Target, a polymerase beta nucleotidyltransferase domain-containing protein from the PVC group of bacteria: MVKFVTERENEILQGVIKILKKDLAPRRIILFGSRAKGKFQKGSDFDFAVDLKKPDFNIERKIKEKIEAISGLYGVDVVYLKSVDEGFRKIVQKTGKVIYER

Starting binder, a nanobody (VHH) of 121 residues: QVQLVESGGGLVQAGGSLRLSCAASGFTGIVWRMEWYRQAPGKEREGVATVGRGGHGTRYADSVKGRFTISRDNAKNTVYLQMNSLKPEDTAVYYCNVQIIYGNGDDYEYWGQGTQVTVSA

Predicted starting complex, target first:
Amino acid sequence: MVKFVTERENEILQGVIKILKKDLAPRRIILFGSRAKGKFQKGSDFDFAVDLKKPDFNIERKIKEKIEAISGLYGVDVVYLKSVDEGFRKIVQKTGKVIYER
Amino acid sequence: QVQLVESGGGLVQAGGSLRLSCAASGFTGIVWRMEWYRQAPGKEREGVATVGRGGHGTRYADSVKGRFTISRDNAKNTVYLQMNSLKPEDTAVYYCNVQIIYGNGDDYEYWGQGTQVTVSA
Repeated sequence: MVKFVTERENEILQGVIKILKKDLAPRRIILFGSRAKGKFQKGSDFDFAVDLKKPDFNIERKIKEKIEAISGLYGVDVVYLKSVDEGFRKIVQKTGKVIYER
Repeated sequence: QVQLVESGGGLVQAGGSLRLSCAASGFTGIVWRMEWYRQAPGKEREGVATVGRGGHGTRYADSVKGRFTISRDNAKNTVYLQMNSLKPEDTAVYYCNVQIIYGNGDDYEYWGQGTQVTVSA
């Protein structure tokens, strides 16, 4: 089931993509979870994944701060696929929606 | 059937510590997010702490930062909440919540039955 994305939610999506591209330069950004499947409610979390190892704490903290500045009350998670187990990585790669790729 | 078994609640004096655990079993998917919530009498259920797979997405409510630590053991599909420097205001029923993603990409949310934490003055 596909649900319409509000203007605010689209702003968050595009803003997070810009932050991740600038700060991490990933080859791909994947949206997964309920939003990738169209099973989300208004206000549901955004779950992003990148094909990178988790950066050091200070870099990750700064990225989280930038994202929170644009996401407001919406929850946003970023998963670093080279820093998770193979089983989870494969599911995200197989079933997630690639929303940016170079 | 997905089962969540919570433990570790109880009565403790202010300043004390408790460790909650919640073990998830009975499924073929992968637990990618595990959370703790709490509900005090007369109040709405509130989020306490969240941890994603590999430690990603770790978050805490402001009221517990620096005192509580969430962690997970993926081999056991178990989430923990180490609660230190407990205050009477931490008294609540604590609920485990897990999100499981399956091979077809569907994900589901599951709730535990809750465990009581009581902090005496």

The site considered here spans the target's strand residues D47 and V76 to Y80, nearby loops bearing F32, D45 and D85, and helices bearing K37, K64, F88 and I91. Numbering is sequential along each chain and follows no antibody scheme. All structures and binding outcomes are computed, and none has been measured. Each trial is compared with the best design so far, the incumbent. The first incumbent is the starting binder, which has no reliably modelled position on the target.

Trial 1 makes D106T+D107G, removing adjacent CDR3 acids whose contacts are unknown. In short, binding is likely worse. The variant is not reliably placed either, so contacts offer no explanation.

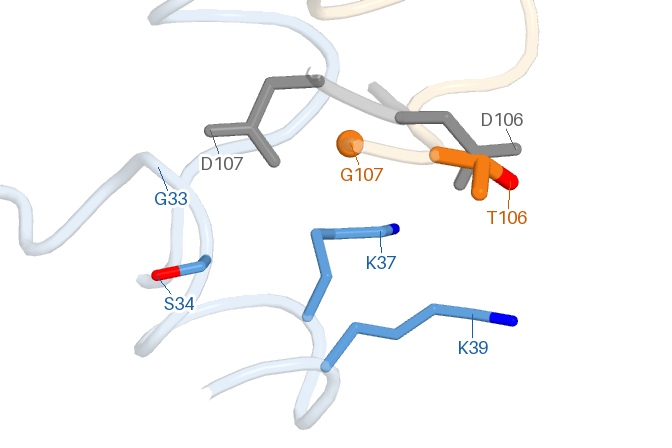
D106T+D107G near target G33, S34, K37 and K39, with old side chains gray, new ones orange and target residues blue. Throughout, dashed lines are the polar contacts of just the one model drawn; the text goes by what most predictions agree on, which may be fewer bonds.

Trial 2, R53M+G105R, takes an arginine from CDR2 and adds one to CDR3, again without known contacts. The predicted hold on the target is weaker. Charge has moved between loops, but the binding mode remains uncertain.

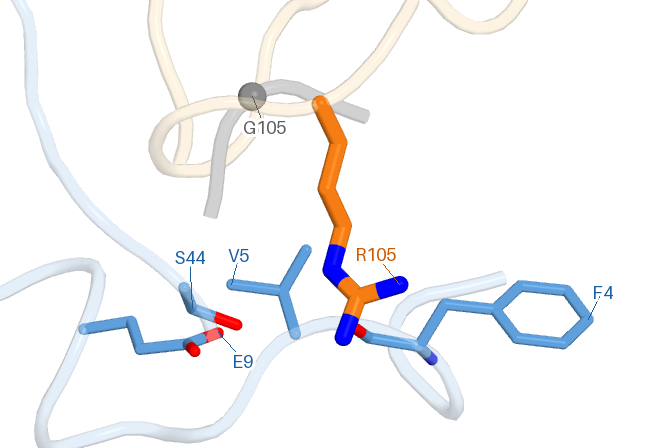
G105R near target F4, V5, E9 and S44, with the old binder laid onto the new pose.

Trial 3, R53I+I101W, replaces the same arginine and enlarges a CDR3 isoleucine, neither with an assignable partner. Predicted affinity falls. The added hydrophobic surface yields no dependable pose.

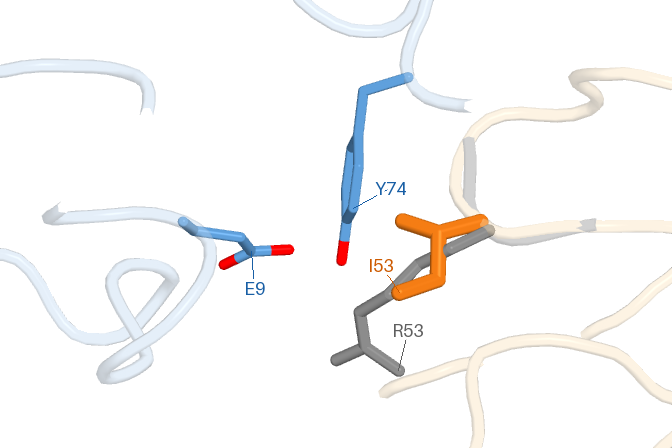
R53I near target E9 and Y74, with the old binder laid onto the new pose.

Trial 4, I30Y+G54R, puts larger side chains at CDR1 and CDR2 positions with no established contacts. Worse binding is the likely result. Placement is still unresolved, and so is the cause.

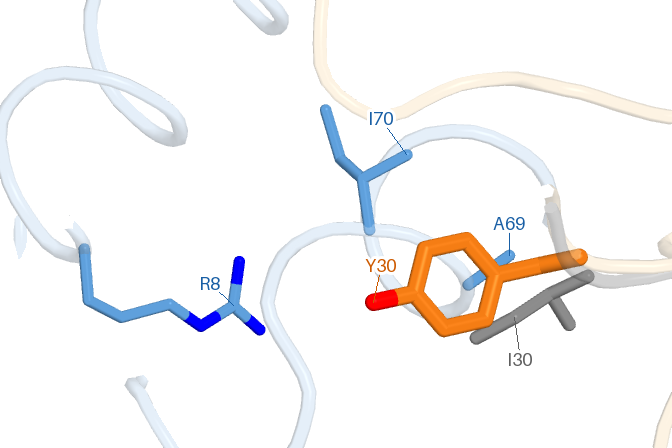
I30Y near target R8, A69 and I70, with the old binder laid onto the new pose.

Trial 5, G103A+G105P, replaces two CDR3 glycines whose surroundings are undefined. The modelled grip weakens. Both edits restrict backbone freedom, but without a trustworthy pose that cannot be tied to the result.

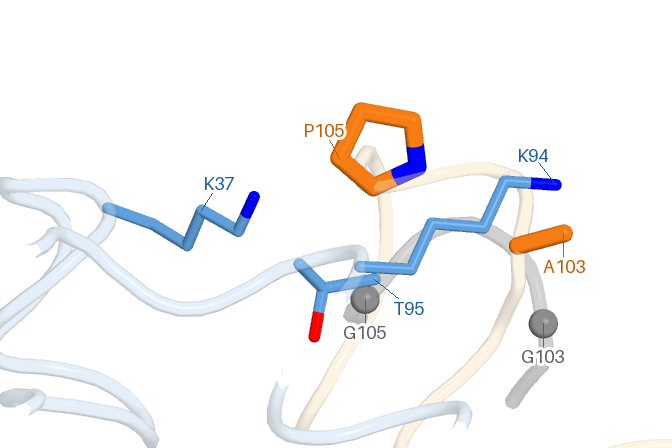
G103A+G105P near target K37, K94 and T95.

Trial 6, G52L+D107M, replaces a CDR2 glycine and a CDR3 acid, also without known partners. Predicted affinity rises sharply, and the variant becomes the incumbent. The binder now has a defined pose, with L52 against target D77 and M107 against target F32 and G33. The new nonpolar side chains may help seat both loops, although their contributions cannot be separated here.

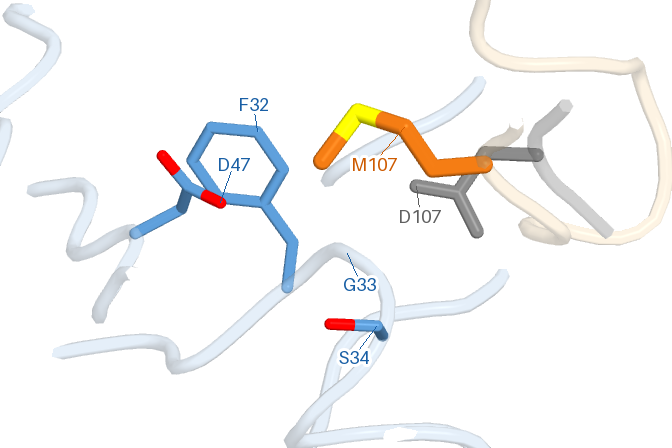
D107M near target F32, G33, S34 and D47.

Trial 7 makes G55Y+M107Y. In CDR2, G55 forms a backbone hydrogen bond to target K54, while M107 lies on target F32 and G33. Binding is likely much worse. The pose is no longer reliable, perhaps because a rigid aromatic ring fits poorly in place of the glycine, the flexible methionine, or both.

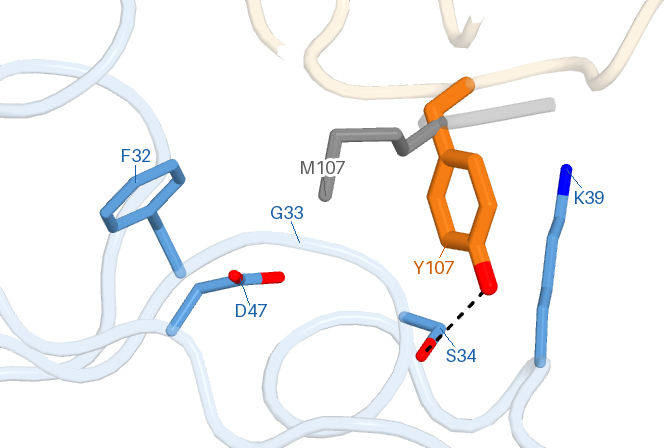
M107Y near target F32, G33, S34, K39 and D47.

Trial 8 makes G103E+N104D in CDR3. G103 grazes target I91, K94 and T95, and N104 forms a backbone hydrogen bond to target K37. The computed hold is essentially unchanged, and the incumbent stays. E103 still brushes I91 and T95, and D104 keeps the bond. Light contacts and a main-chain interaction plausibly leave room for these side chains.

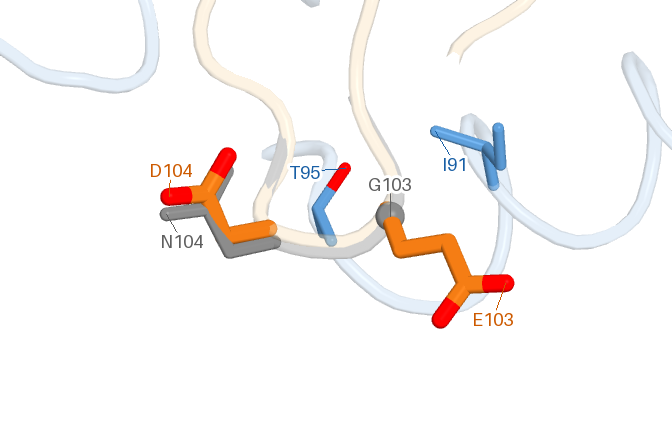
G103E+N104D near target I91 and T95.

Trial 9 makes R53T+D106L. R53 forms a salt bridge with target D85 and rests on F88, while D106 pairs with target K37 and K39 and packs against the latter. Predicted affinity drops steeply. T53 retains F88 and L106 only skims K37, so the salt bridges at both positions disappear. Binder W32, G55 and H56 also lose contacts with target D77, K54 and V79, respectively. Lost charge pairing is the likely cause, though neither edit can be singled out.

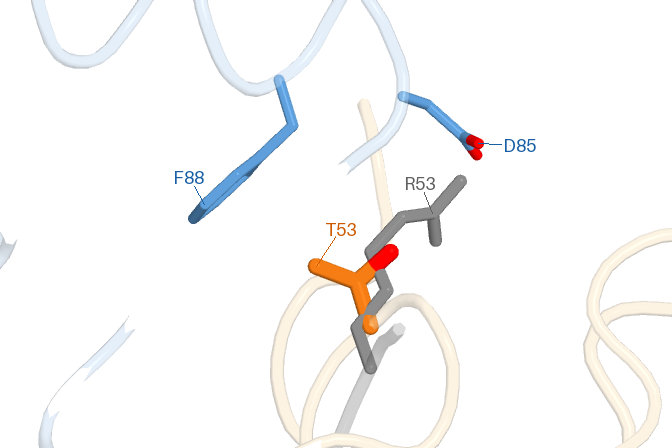
R53T near target D85 and F88.

Trial 10, G55A+N104E, alters two residues whose backbones hydrogen-bond to target K54 and K37, respectively. The expected result is worse binding. Both bonds survive, but binder W32 loses its packing on target D77. A small shift in the loops could be responsible, though the contacts do not show which edit would cause it.

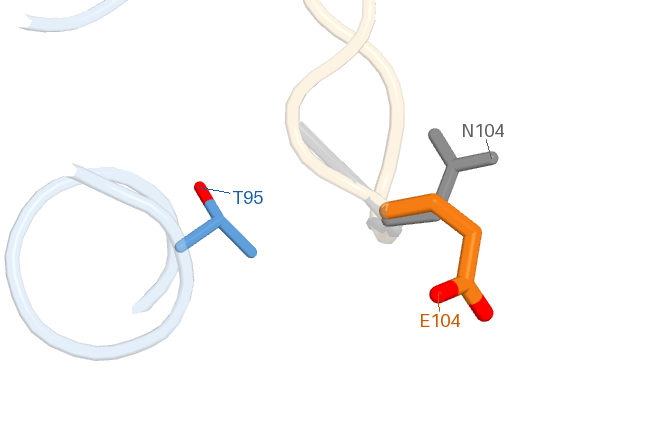
N104E near target T95.

Trial 11, N104D+M107D, changes the residue bonded to target K37 and the one lying on target F32 and G33. The predicted hold is stronger, and both edits are carried forward. D104 keeps its backbone bond. D107, the starting residue restored, touches G33 but sits near the like-charged target D47. Binder W32, R53 and H56 gain packing on target D47, D85 and K54, respectively, while G55 loses its bond to K54. The benefit may come from this wider resettling, since the local contacts do not explain it. Methionine at 107 is evidently not required for the modelled pose.

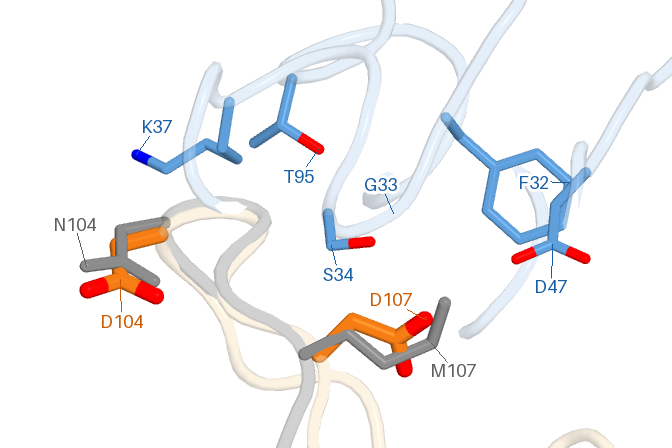
N104D+M107D near target F32, G33, S34, K37, D47 and T95.

Trial 12, E109Y, replaces a CDR3 glutamate with no persistent target contact. Predicted affinity falls sharply. The variant cannot be placed with confidence, a loss that direct contacts do not explain. E109 may support the loop's shape, or tyrosine may be hard to accommodate.

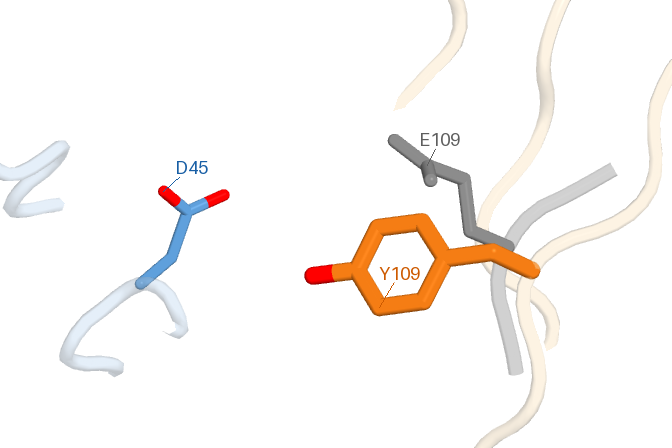
E109Y near target D45.

Trial 13 makes D104P+D107R. D104 supplies the backbone bond to target K37, and D107 touches target G33 close to D47. Much worse binding is likely. No dependable pose remains, even though arginine might be expected to suit D47. Proline may distort the loop, or arginine may crowd its surroundings.

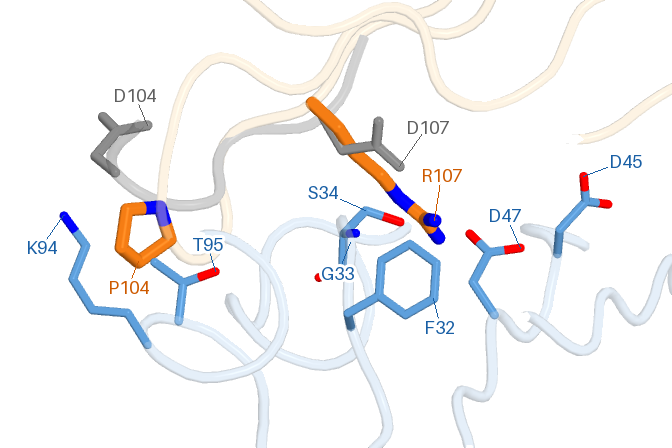
D104P+D107R near target F32, G33, S34, D45, D47, K94 and T95, with the variant laid onto the earlier design's pose.

Trial 14, L52I, swaps the leucine resting on target D77 for its isomer. The modelled hold is weaker. I52 still meets D77, but binder W32 loses target V79, and H56 loses its hydrogen bond to the target Y80 backbone. Binder E35 also comes near the like-charged target D45. Branching closer to the backbone probably shifts how the binder sits on the strand.

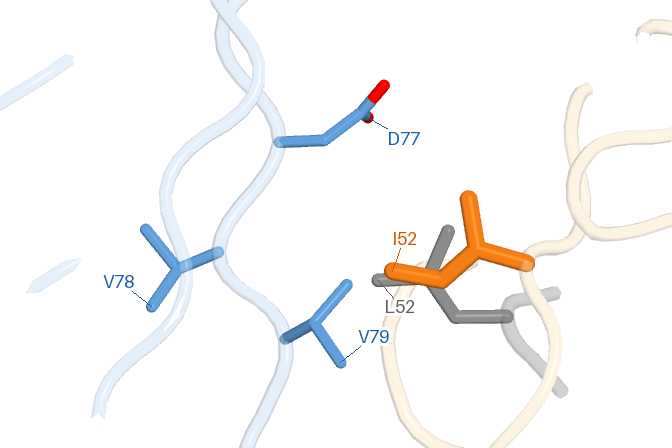
L52I near target D77, V78 and V79.

Trial 15, I100V+D107S, trims a CDR3 residue without a steady contact and neutralizes the acid beside target G33 and D47. Predicted affinity holds about level, and neither edit is kept. V100 also lacks a partner, and S107 only grazes G33. Relief of repulsion may offset the lost packing, or both effects may be small.

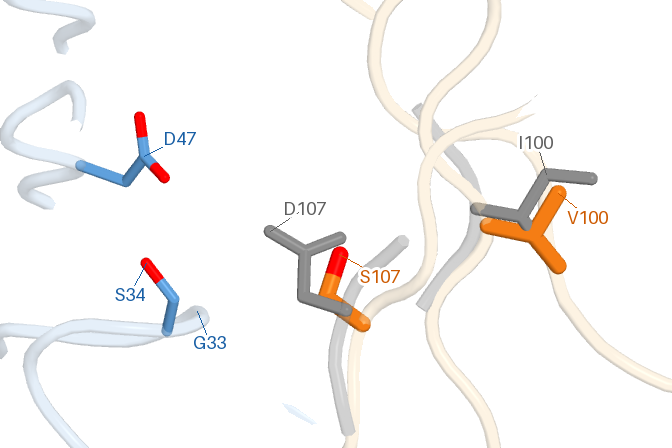
I100V+D107S near target G33, S34 and D47.

Trial 16, G54A+G105Y, replaces glycines that lightly touch target S83 and V84, and target G33, K37 and T95, respectively. Binding is expected to be much worse. The pose becomes uncertain, suggesting that at least one position needs glycine's small size or backbone flexibility.

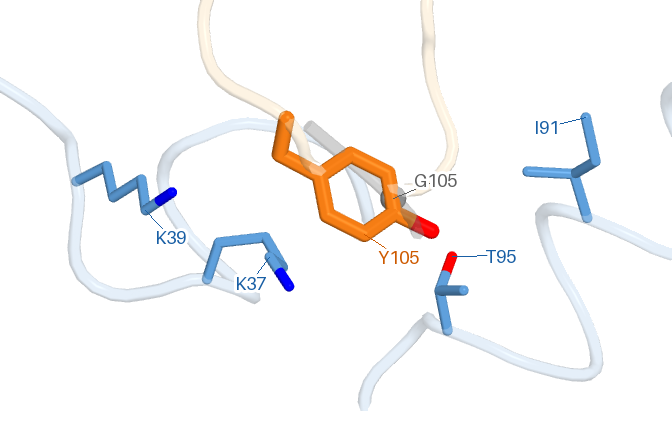
G105Y near target K37, K39, I91 and T95, with the variant laid onto the earlier design's pose.

Trial 17, Q99K, replaces a CDR3 glutamine that has no lasting contact with the target. The computed hold strengthens, and the variant becomes the incumbent. K99 forms salt bridges with target D45 and D47, while binder R33 gives up its bridge to D47. As this edit stands alone, the gain belongs to it, probably because the long, positive side chain reaches both acids.

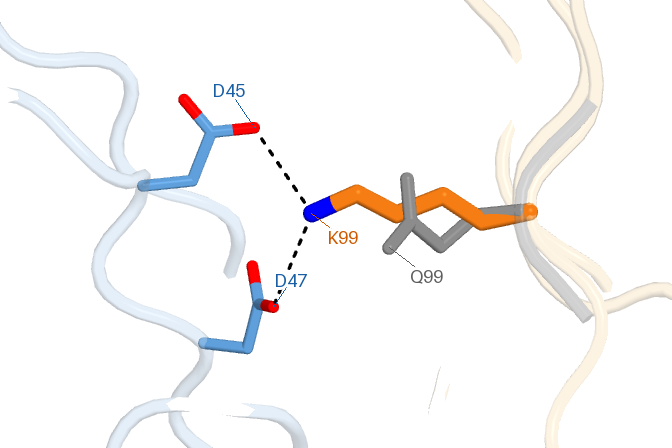
Q99K near target D45 and D47.

Trial 18 makes I30V+Y102L. I30 lies against target G87, F88 and I91, and Y102 in CDR3 just reaches I91. Predicted affinity is about the same, so the incumbent stays. V30 loses G87 but keeps F88 and I91, and L102 still brushes I91. Preserving the hydrophobic contacts appears to be enough.

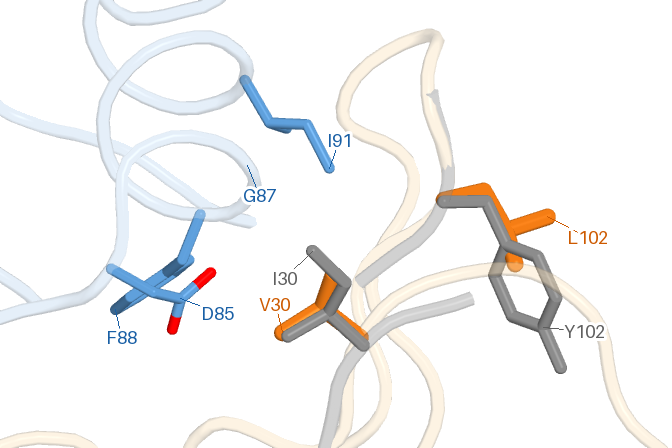
I30V+Y102L near target D85, G87, F88 and I91.

The best design overall is that of trial 17, which differs from the start by G52L+Q99K+N104D. It has a confidently modelled interface and is predicted to bind far better than the starting binder.

Final sequence: QVQLVESGGGLVQAGGSLRLSCAASGFTGIVWRMEWYRQAPGKEREGVATVLRGGHGTRYADSVKGRFTISRDNAKNTVYLQMNSLKPEDTAVYYCNVKIIYGDGDDYEYWGQGTQVTVSA

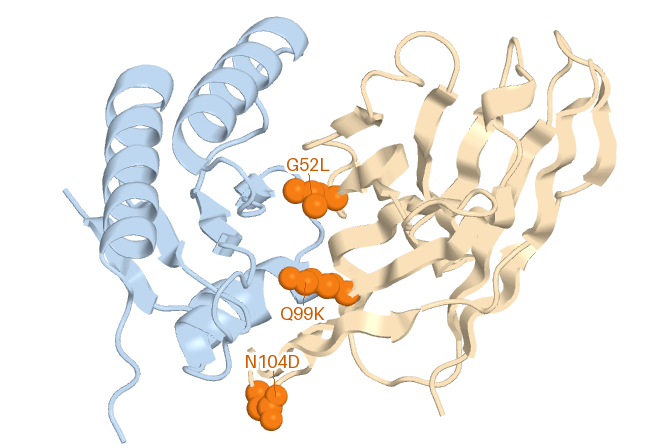
The final complex, with the target pale blue, the binder pale orange and side chains that differ from the start as orange spheres.

The predictions favor a binder that complements this target's charges. Binder K99, R33 and R59 meet the acidic cluster of target D45, D47 and D77, R53 pairs with target D85, and D106 pairs with target K37 and K39. Among these, only K99 is tested alone. Nonpolar packing completes the core: binder W32 spans target F32, D47, D77, V79 and F88, while I30 and I101 cover F88 and I91. At 52, leucine is preferred to isoleucine against target D77. Binder H56, G57, T58 and D104 add hydrogen bonds involving backbone atoms, to target Y80, E60, K64 and K37, respectively.

The models tolerate the tested edits I30V+Y102L, I100V+D107S and G103E+N104D. They disfavor removing the charges at 53 and 106 together, and tyrosine at 109. From paired edits, they also suggest keeping glycine at 54, 55 and 105, and avoiding proline at 104 and tyrosine or arginine at 107.